User: The target is an anti-sigma-factor antagonist: MSNALHSPLPQKAIVTVTEGLLAQGLSGLRWQLRDLVMDGAYLVVIDVSEVDQISSNLLAALLDTHRVCRRRGGGVVIRHANRKTTELLRRTGLDRVFAVEPAA

The starting nanobody, numbered sequentially along its chain, is: EVQLVESGGGLVQPGGSLTLSCAASGSTSGIRPMAWYRQAPGKKRELVAGISRRGGKVYMDSVKGRFTISRDNAKNSVYLQMNSLRAEDTAVYYCAASQLINGQLFNYWGQGTLVTVSS

This is the structural model for those sequences.
Amino acid sequence: MSNALHSPLPQKAIVTVTEGLLAQGLSGLRWQLRDLVMDGAYLVVIDVSEVDQISSNLLAALLDTHRVCRRRGGGVVIRHANRKTTELLRRTGLDRVFAVEPAA
Amino acid sequence: EVQLVESGGGLVQPGGSLTLSCAASGSTSGIRPMAWYRQAPGKKRELVAGISRRGGKVYMDSVKGRFTISRDNAKNSVYLQMNSLRAEDTAVYYCAASQLINGQLFNYWGQGTLVTVSS
Repeated sequence: MSNALHSPLPQKAIVTVTEGLLAQGLSGLRWQLRDLVMDGAYLVVIDVSEVDQISSNLLAALLDTHRVCRRRGGGVVIRHANRKTTELLRRTGLDRVFAVEPAA
Repeated sequence: EVQLVESGGGLVQPGGSLTLSCAASGSTSGIRPMAWYRQAPGKKRELVAGISRRGGKVYMDSVKGRFTISRDNAKNSVYLQMNSLRAEDTAVYYCAASQLINGQLFNYWGQGTLVTVSS
């Protein structure tokens, strides 16, 4: 059976945001997210289980990533969103932008 | 597991040059971006330069034109050529790498190498 050329398969990436990562500043996280998208990630899952309160700067970085992923039919999923995060997303209307998986 | 080992730090006078090296070893399949961060005493660790697996590069503004990042994918190594060094470049420099395994992103750090720029 012969091989046929196919489009690259969609890629999913899971990124855990730790308080340690945030303490180093967001430039590194923005760069990692950009690198994932440049390498073909279309669905980026952001696990925020270790974060008590998401900053507006973090949300902006996630929105930038989401916009790039949307051009491929994908997006950003926020996983393990706690009550503070869920309420923030609702107040800002970003719960209509991101897919949100609340914490159990 | 991935281990990162930095080398090439030292004492240098202002205007001088150093080359930092970092080699990744262990289970290195799936390493994608590699980067250099630095941390001066009392300051947050900051991204200095990053390089993707395909060779795309980013630099912090204060080092553009003075620092050059490169990588050798066959050796799983990343390099930072630092020219026209200034006192403000004094810091511990850390190698970092990200690895994607089964969709999960893992981050690794080296132990750091000290660069001191002083008269």

All structures and binding outcomes here are computed, and none has been measured.

The first step is G103Y. In the binder's CDR3, Gly103 makes a backbone-to-backbone hydrogen bond with target Ile14. Is the variant predicted to bind less or more avidly?

Expert: Far less avidly, so the starting design remains the reference. No reliable pose emerges, leaving the cause uncertain, but this backbone pairing may need glycine's flexibility.

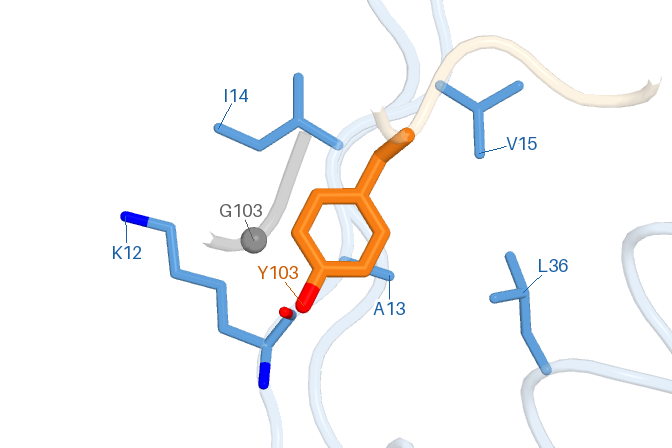
G103Y overlaid on the reference pose, with the old residue gray, the new one orange, and target residues, including Lys12 and Ile14, blue. Here and below, any dashes link polar atoms that lie close in one sampled model; some don't hold up in repeat predictions, and the text doesn't count them.

User: Binder Leu100, also in CDR3, only grazes target Ala13 and Leu36. Is L100I expected to outperform the reference?

Expert: No, it underperforms, and its placement is uncertain. Isoleucine is similarly hydrophobic but branches closer to the backbone, which may suit the loop less well.

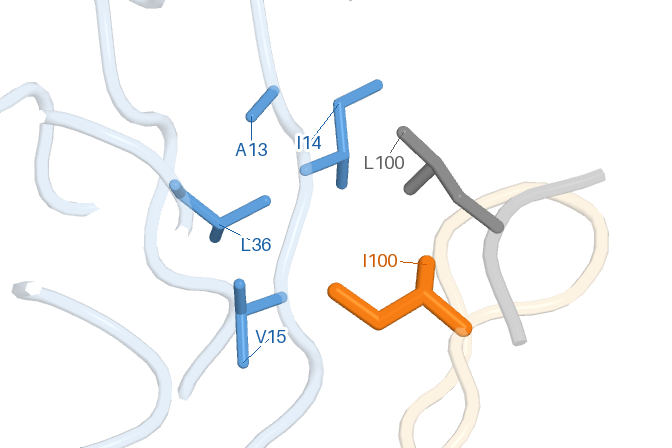
L100I beside target Ala13 and Leu36.

User: G103E+L105T changes binder residues that both pair with the backbone of target Ile14; Leu105 also rests against target Val15 and Leu36. Would the modelled hold be firmer?

Expert: No, far less firm, with no dependable pose. Threonine may cover the hydrophobic patch poorly, or glutamate may disturb the pairing; their effects cannot be separated.

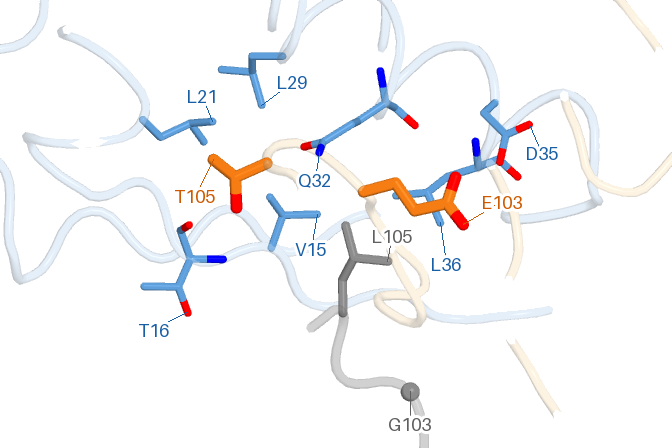
G103E+L105T overlaid on the reference pose, near target Val15, Gln32 and Leu36.

User: Binder Gly50 in CDR2 brushes target Trp31, and binder Asn107 hydrogen-bonds to target Gln32. With G50R+N107I, is predicted binding tightened or loosened?

Expert: Greatly loosened, and the complex cannot be modelled confidently. Arginine might crowd the tryptophan, while isoleucine's side chain cannot hydrogen-bond. Either could be responsible.

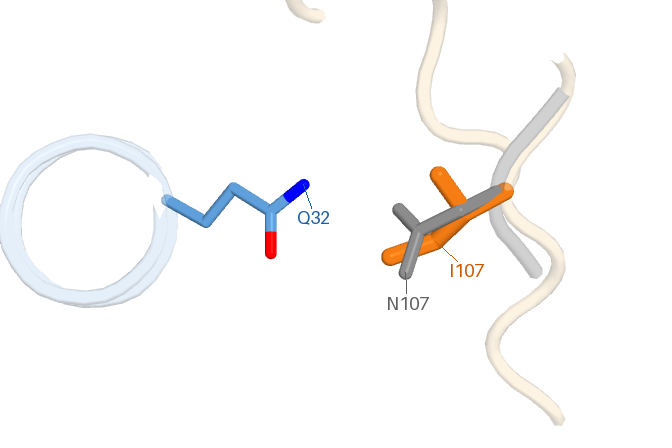
N107I overlaid on the reference pose beside target Gln32.

User: Binder Arg32 in CDR1 forms a salt bridge with target Asp39, and binder Leu105 covers target Val15 and Leu36. Is R32G+L105F a predicted improvement or regression?

Expert: A large regression, without a trustworthy pose. Glycine removes the charge and phenylalanine may be too bulky, but neither swap is tested alone.

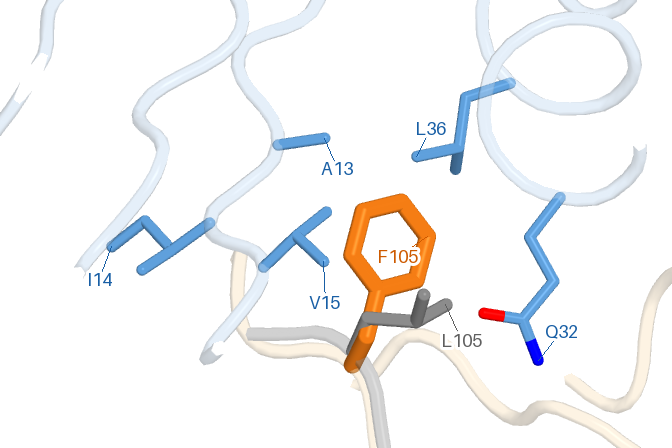
L105F overlaid on the reference pose near target Val15 and Leu36.

User: N107D alters the binder's hydrogen-bond partner for target Gln32. Is computed binding less or more avid?

Expert: Far less avid, with no clear placement. Aspartate keeps the shape but adds charge and cannot donate a hydrogen bond. Isoleucine lacks that donor too, so the amide may be what matters.

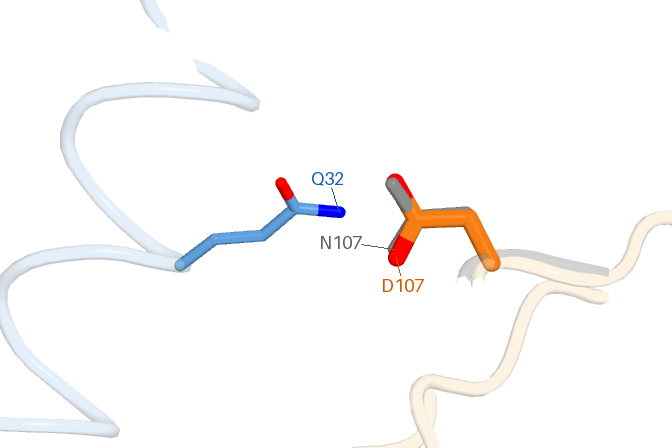
N107D overlaid on the reference pose beside target Gln32.

User: Binder Gln104 lies against target Ile14 and hydrogen-bonds to its backbone. Does Q104F outperform the reference in the predictions?

Expert: No, it falls far short. There is no reliable structure to inspect, but a phenyl ring cannot supply that hydrogen bond, which plausibly helps secure CDR3 to the target strand.

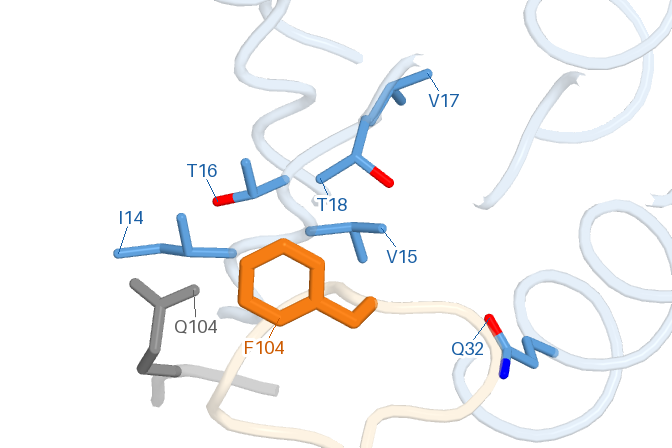
Q104F overlaid on the reference pose along target Ile14 to Thr18.

User: Next is T28I+V58Y. Binder Thr28 has no lasting target contact, while Val58 in CDR2 touches target Trp31. Would the binder be expected to hold on more firmly?

Expert: Yes, far more firmly, and this becomes the reference. Tyr58 still meets Trp31, probably offering the indole a broader surface than valine does. Ile28 makes no consistent contact, though this step alone cannot assign the credit.

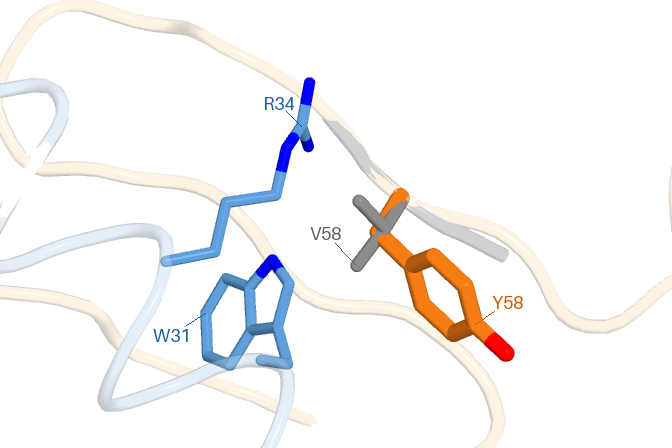
V58Y beside target Trp31 and Arg34.

User: Y58V removes the binder's ring from target Trp31 while keeping Ile28. Does modelled binding tighten or loosen?

Expert: It loosens, so Tyr58 stays. Valine still reaches Trp31, but binder Arg54 stops leaning on target Asp39. This isolates a benefit from tyrosine, without showing that Ile28 contributes nothing.

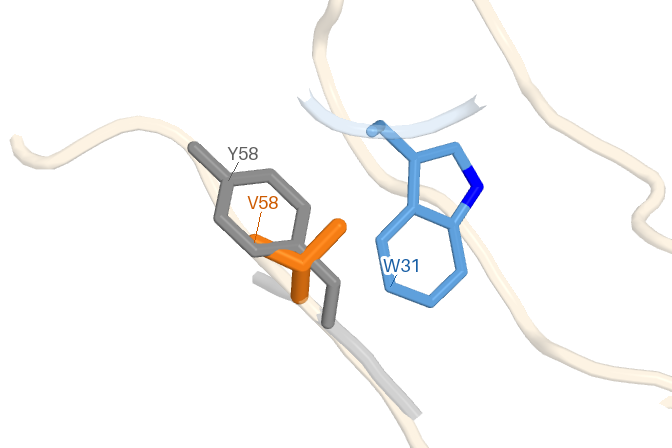
Y58V beside target Trp31.

User: Binder Leu105 pairs with target Ile14 and sits against Val15 and Leu36. Is L105I an improvement or a regression in predicted binding?

Expert: A large regression, with no convincing pose. Hydrophobicity alone seems insufficient. A need for leucine's particular shape would also fit the threonine and phenylalanine variants, although those carry other swaps.

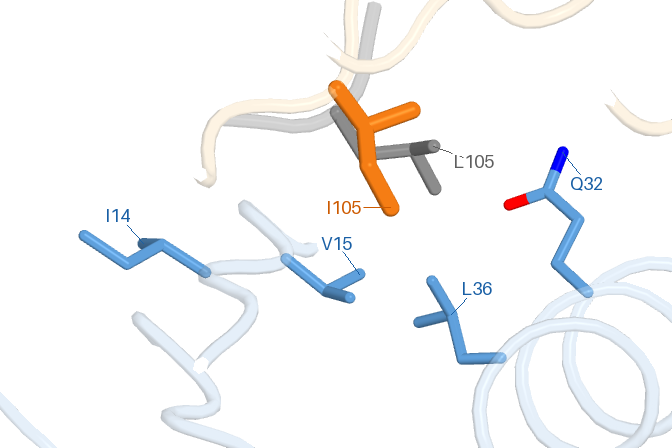
L105I among target Ile14, Val15 and Leu36.

User: G103R adds a long, charged side chain where the binder's backbone bonds to target Ile14. Is binding expected to be less or more avid?

Expert: Far less avid. Arg103 keeps the backbone bond and touches target Lys12, but binder Gln104 loses its bond to Ile14, and binder Arg45 leaves target Gln24. Like charges may repel, yet neutral tyrosine also fares badly, suggesting that losing glycine is the main problem.

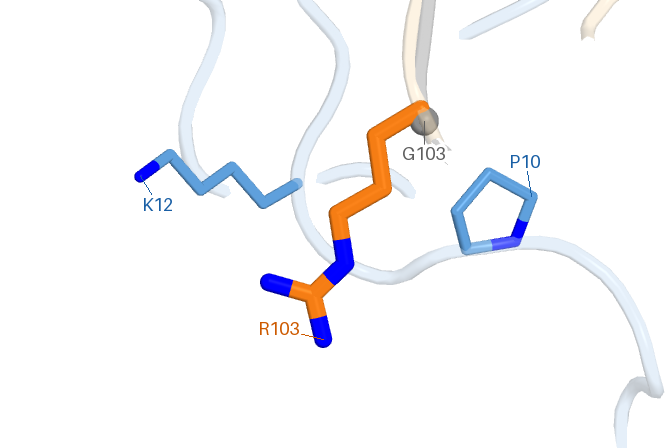
G103R near target Pro10 and Lys12.

User: Binder Ser98 hydrogen-bonds to target Gln32, and binder Gly103 to target Ile14. Is S98Q+G103W predicted to outperform the reference?

Expert: No, it underperforms badly. Gln98 rests against Gln32 without the hydrogen bond, while Trp103 keeps its backbone pairing and meets target Lys12. Binder Arg53 gains a salt bridge to target Asp39, but binder Leu100 leaves target Leu36 and Gln104 again loses its bond to Ile14. Either swap may be distorting CDR3.

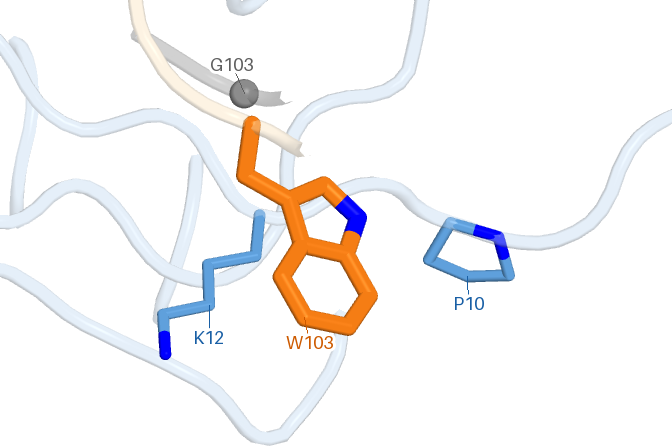
G103W near target Pro10 and Lys12.

User: In the current reference, binder Leu100 nestles against target Leu9 and Leu36. Would L100W give a firmer computed hold?

Expert: No, a less firm one. Trp100 touches target Pro10, Ala13 and Leu36, but binder Gln104 loses its bond to target Ile14, and binder Arg54 its contact with target Asp39. The large ring may shift the binder out of position.

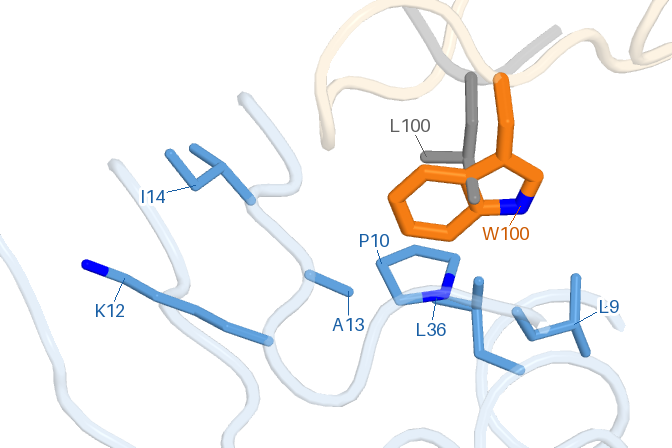
L100W among target Leu9, Pro10, Ala13 and Leu36.

User: G103F again replaces the binder glycine paired with target Ile14. Is predicted binding tightened or loosened?

Expert: Greatly loosened. Phe103 keeps the pairing and touches target Lys12. Binder Tyr58, Leu105 and Phe106 gain contacts with target Ser27, Gln32 and Trp31, respectively. However, binder Ser98 and Gln104 lose their hydrogen bonds to Gln32 and Ile14, and binder Arg45 leaves target Gln24. Bulk here again appears to unsettle the loop, whatever is gained elsewhere.

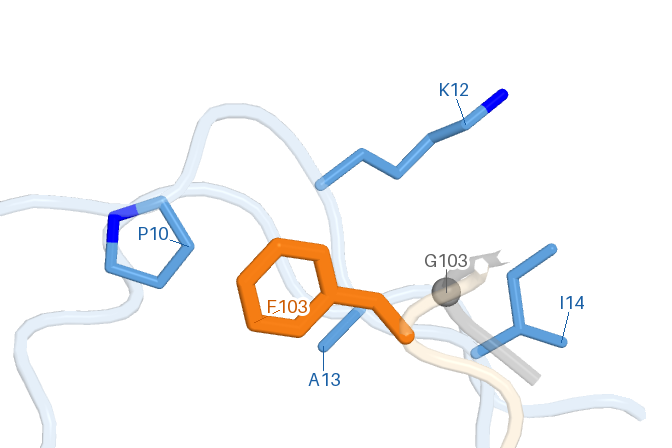
G103F near target Lys12 and Ile14.

User: Binder Gly56 in CDR2 has no persistent target contact. Is G56N a modelled improvement or regression?

Expert: An improvement, and it joins the reference. Asn56 makes no stable contact either, so the contacts do not explain the gain.

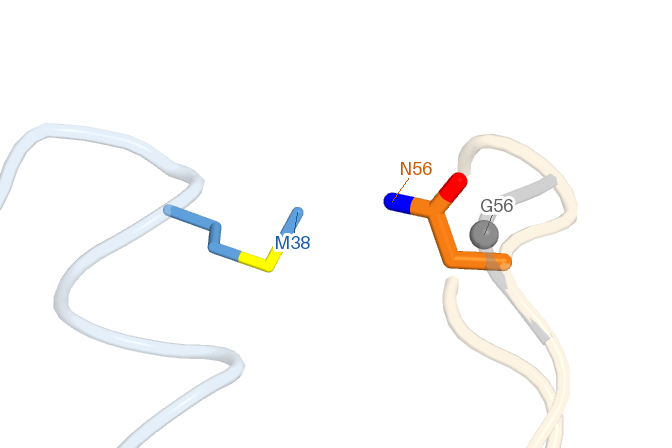
G56N with target Met38.

User: Binder Pro33 in CDR1 lies against target Trp31 and Asp35. Is P33S predicted to bind less or more avidly?

Expert: More avidly, and it is carried forward. Ser33 keeps only the Trp31 contact. Binder Arg53 gains a salt bridge with target Asp39 and binder Leu105 settles against target Leu36, although binder Ser98 loses its bond to target Gln32. Removing proline's rigid ring may let the neighbouring loops seat better.

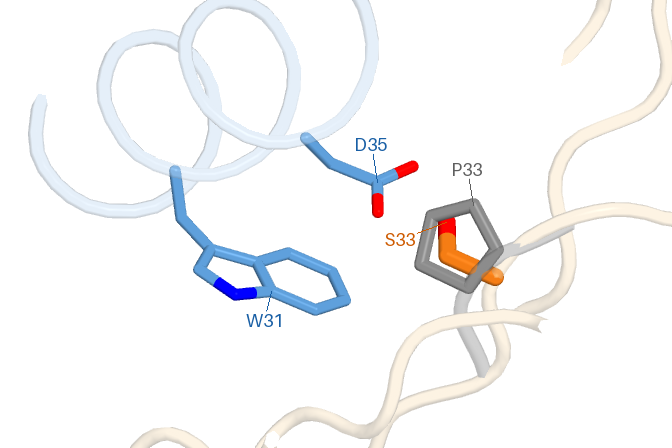
P33S beside target Trp31 and Asp35.

User: R53Y+G103Q changes the binder arginine bridging to target Asp39 and the glycine paired with target Ile14. Is it expected to outperform the reference?

Expert: No, it underperforms. Tyr53 touches target Ser7 instead of Asp39, while Gln103 keeps the backbone bond and meets target Lys12. Losing the salt bridge, the glycine or both could explain it.

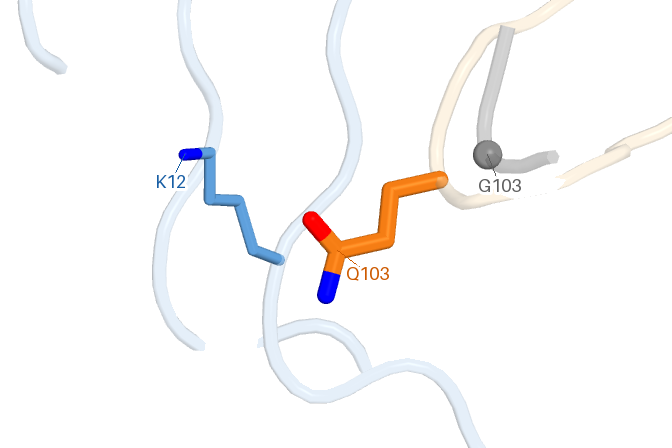
G103Q beside target Lys12.

User: Which design is best overall?

Expert: T28I+P33S+G56N+V58Y, which has a confidently modelled interface and is predicted to bind far better than the start: EVQLVESGGGLVQPGGSLTLSCAASGSISGIRSMAWYRQAPGKKRELVAGISRRGNKYYMDSVKGRFTISRDNAKNSVYLQMNSLRAEDTAVYYCAASQLINGQLFNYWGQGTLVTVSS

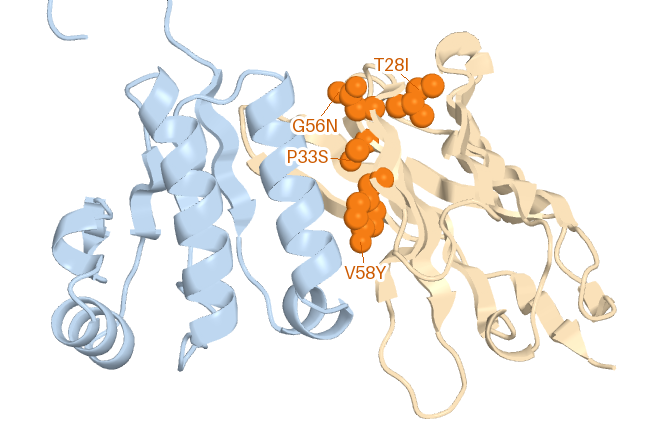
The final complex, with the target pale blue, the binder pale orange and the changed side chains as orange spheres.

User: What does this target want from a binder?

Expert: Along the target's strand, the predictions favor a closely fitted CDR3. Binder Gly103 and Leu105 pair with the Ile14 backbone, and the Gln104 amide supports hydrogen bonding to target Ile14 and Thr16. Leucines at binder positions 100 and 105 cover target Leu36, with the latter also on Val15.

On the helical face, they favor aromatic Tyr58 and small Ser33 against target Trp31, a neutral amide at binder position 107 for target Gln32, and positive Arg32 and Arg53 opposite target Asp39, with Arg32 also reaching Asp35. Framework Tyr37, Leu47 and Trp109 add packing, though they are untested, and binder Asn56 is favored for no evident reason.

They argue against adding a large side chain at 103, reshaping either CDR3 leucine, or replacing the amides at 104 and 107. Even swaps as modest as leucine to isoleucine or asparagine to aspartate weaken predicted binding.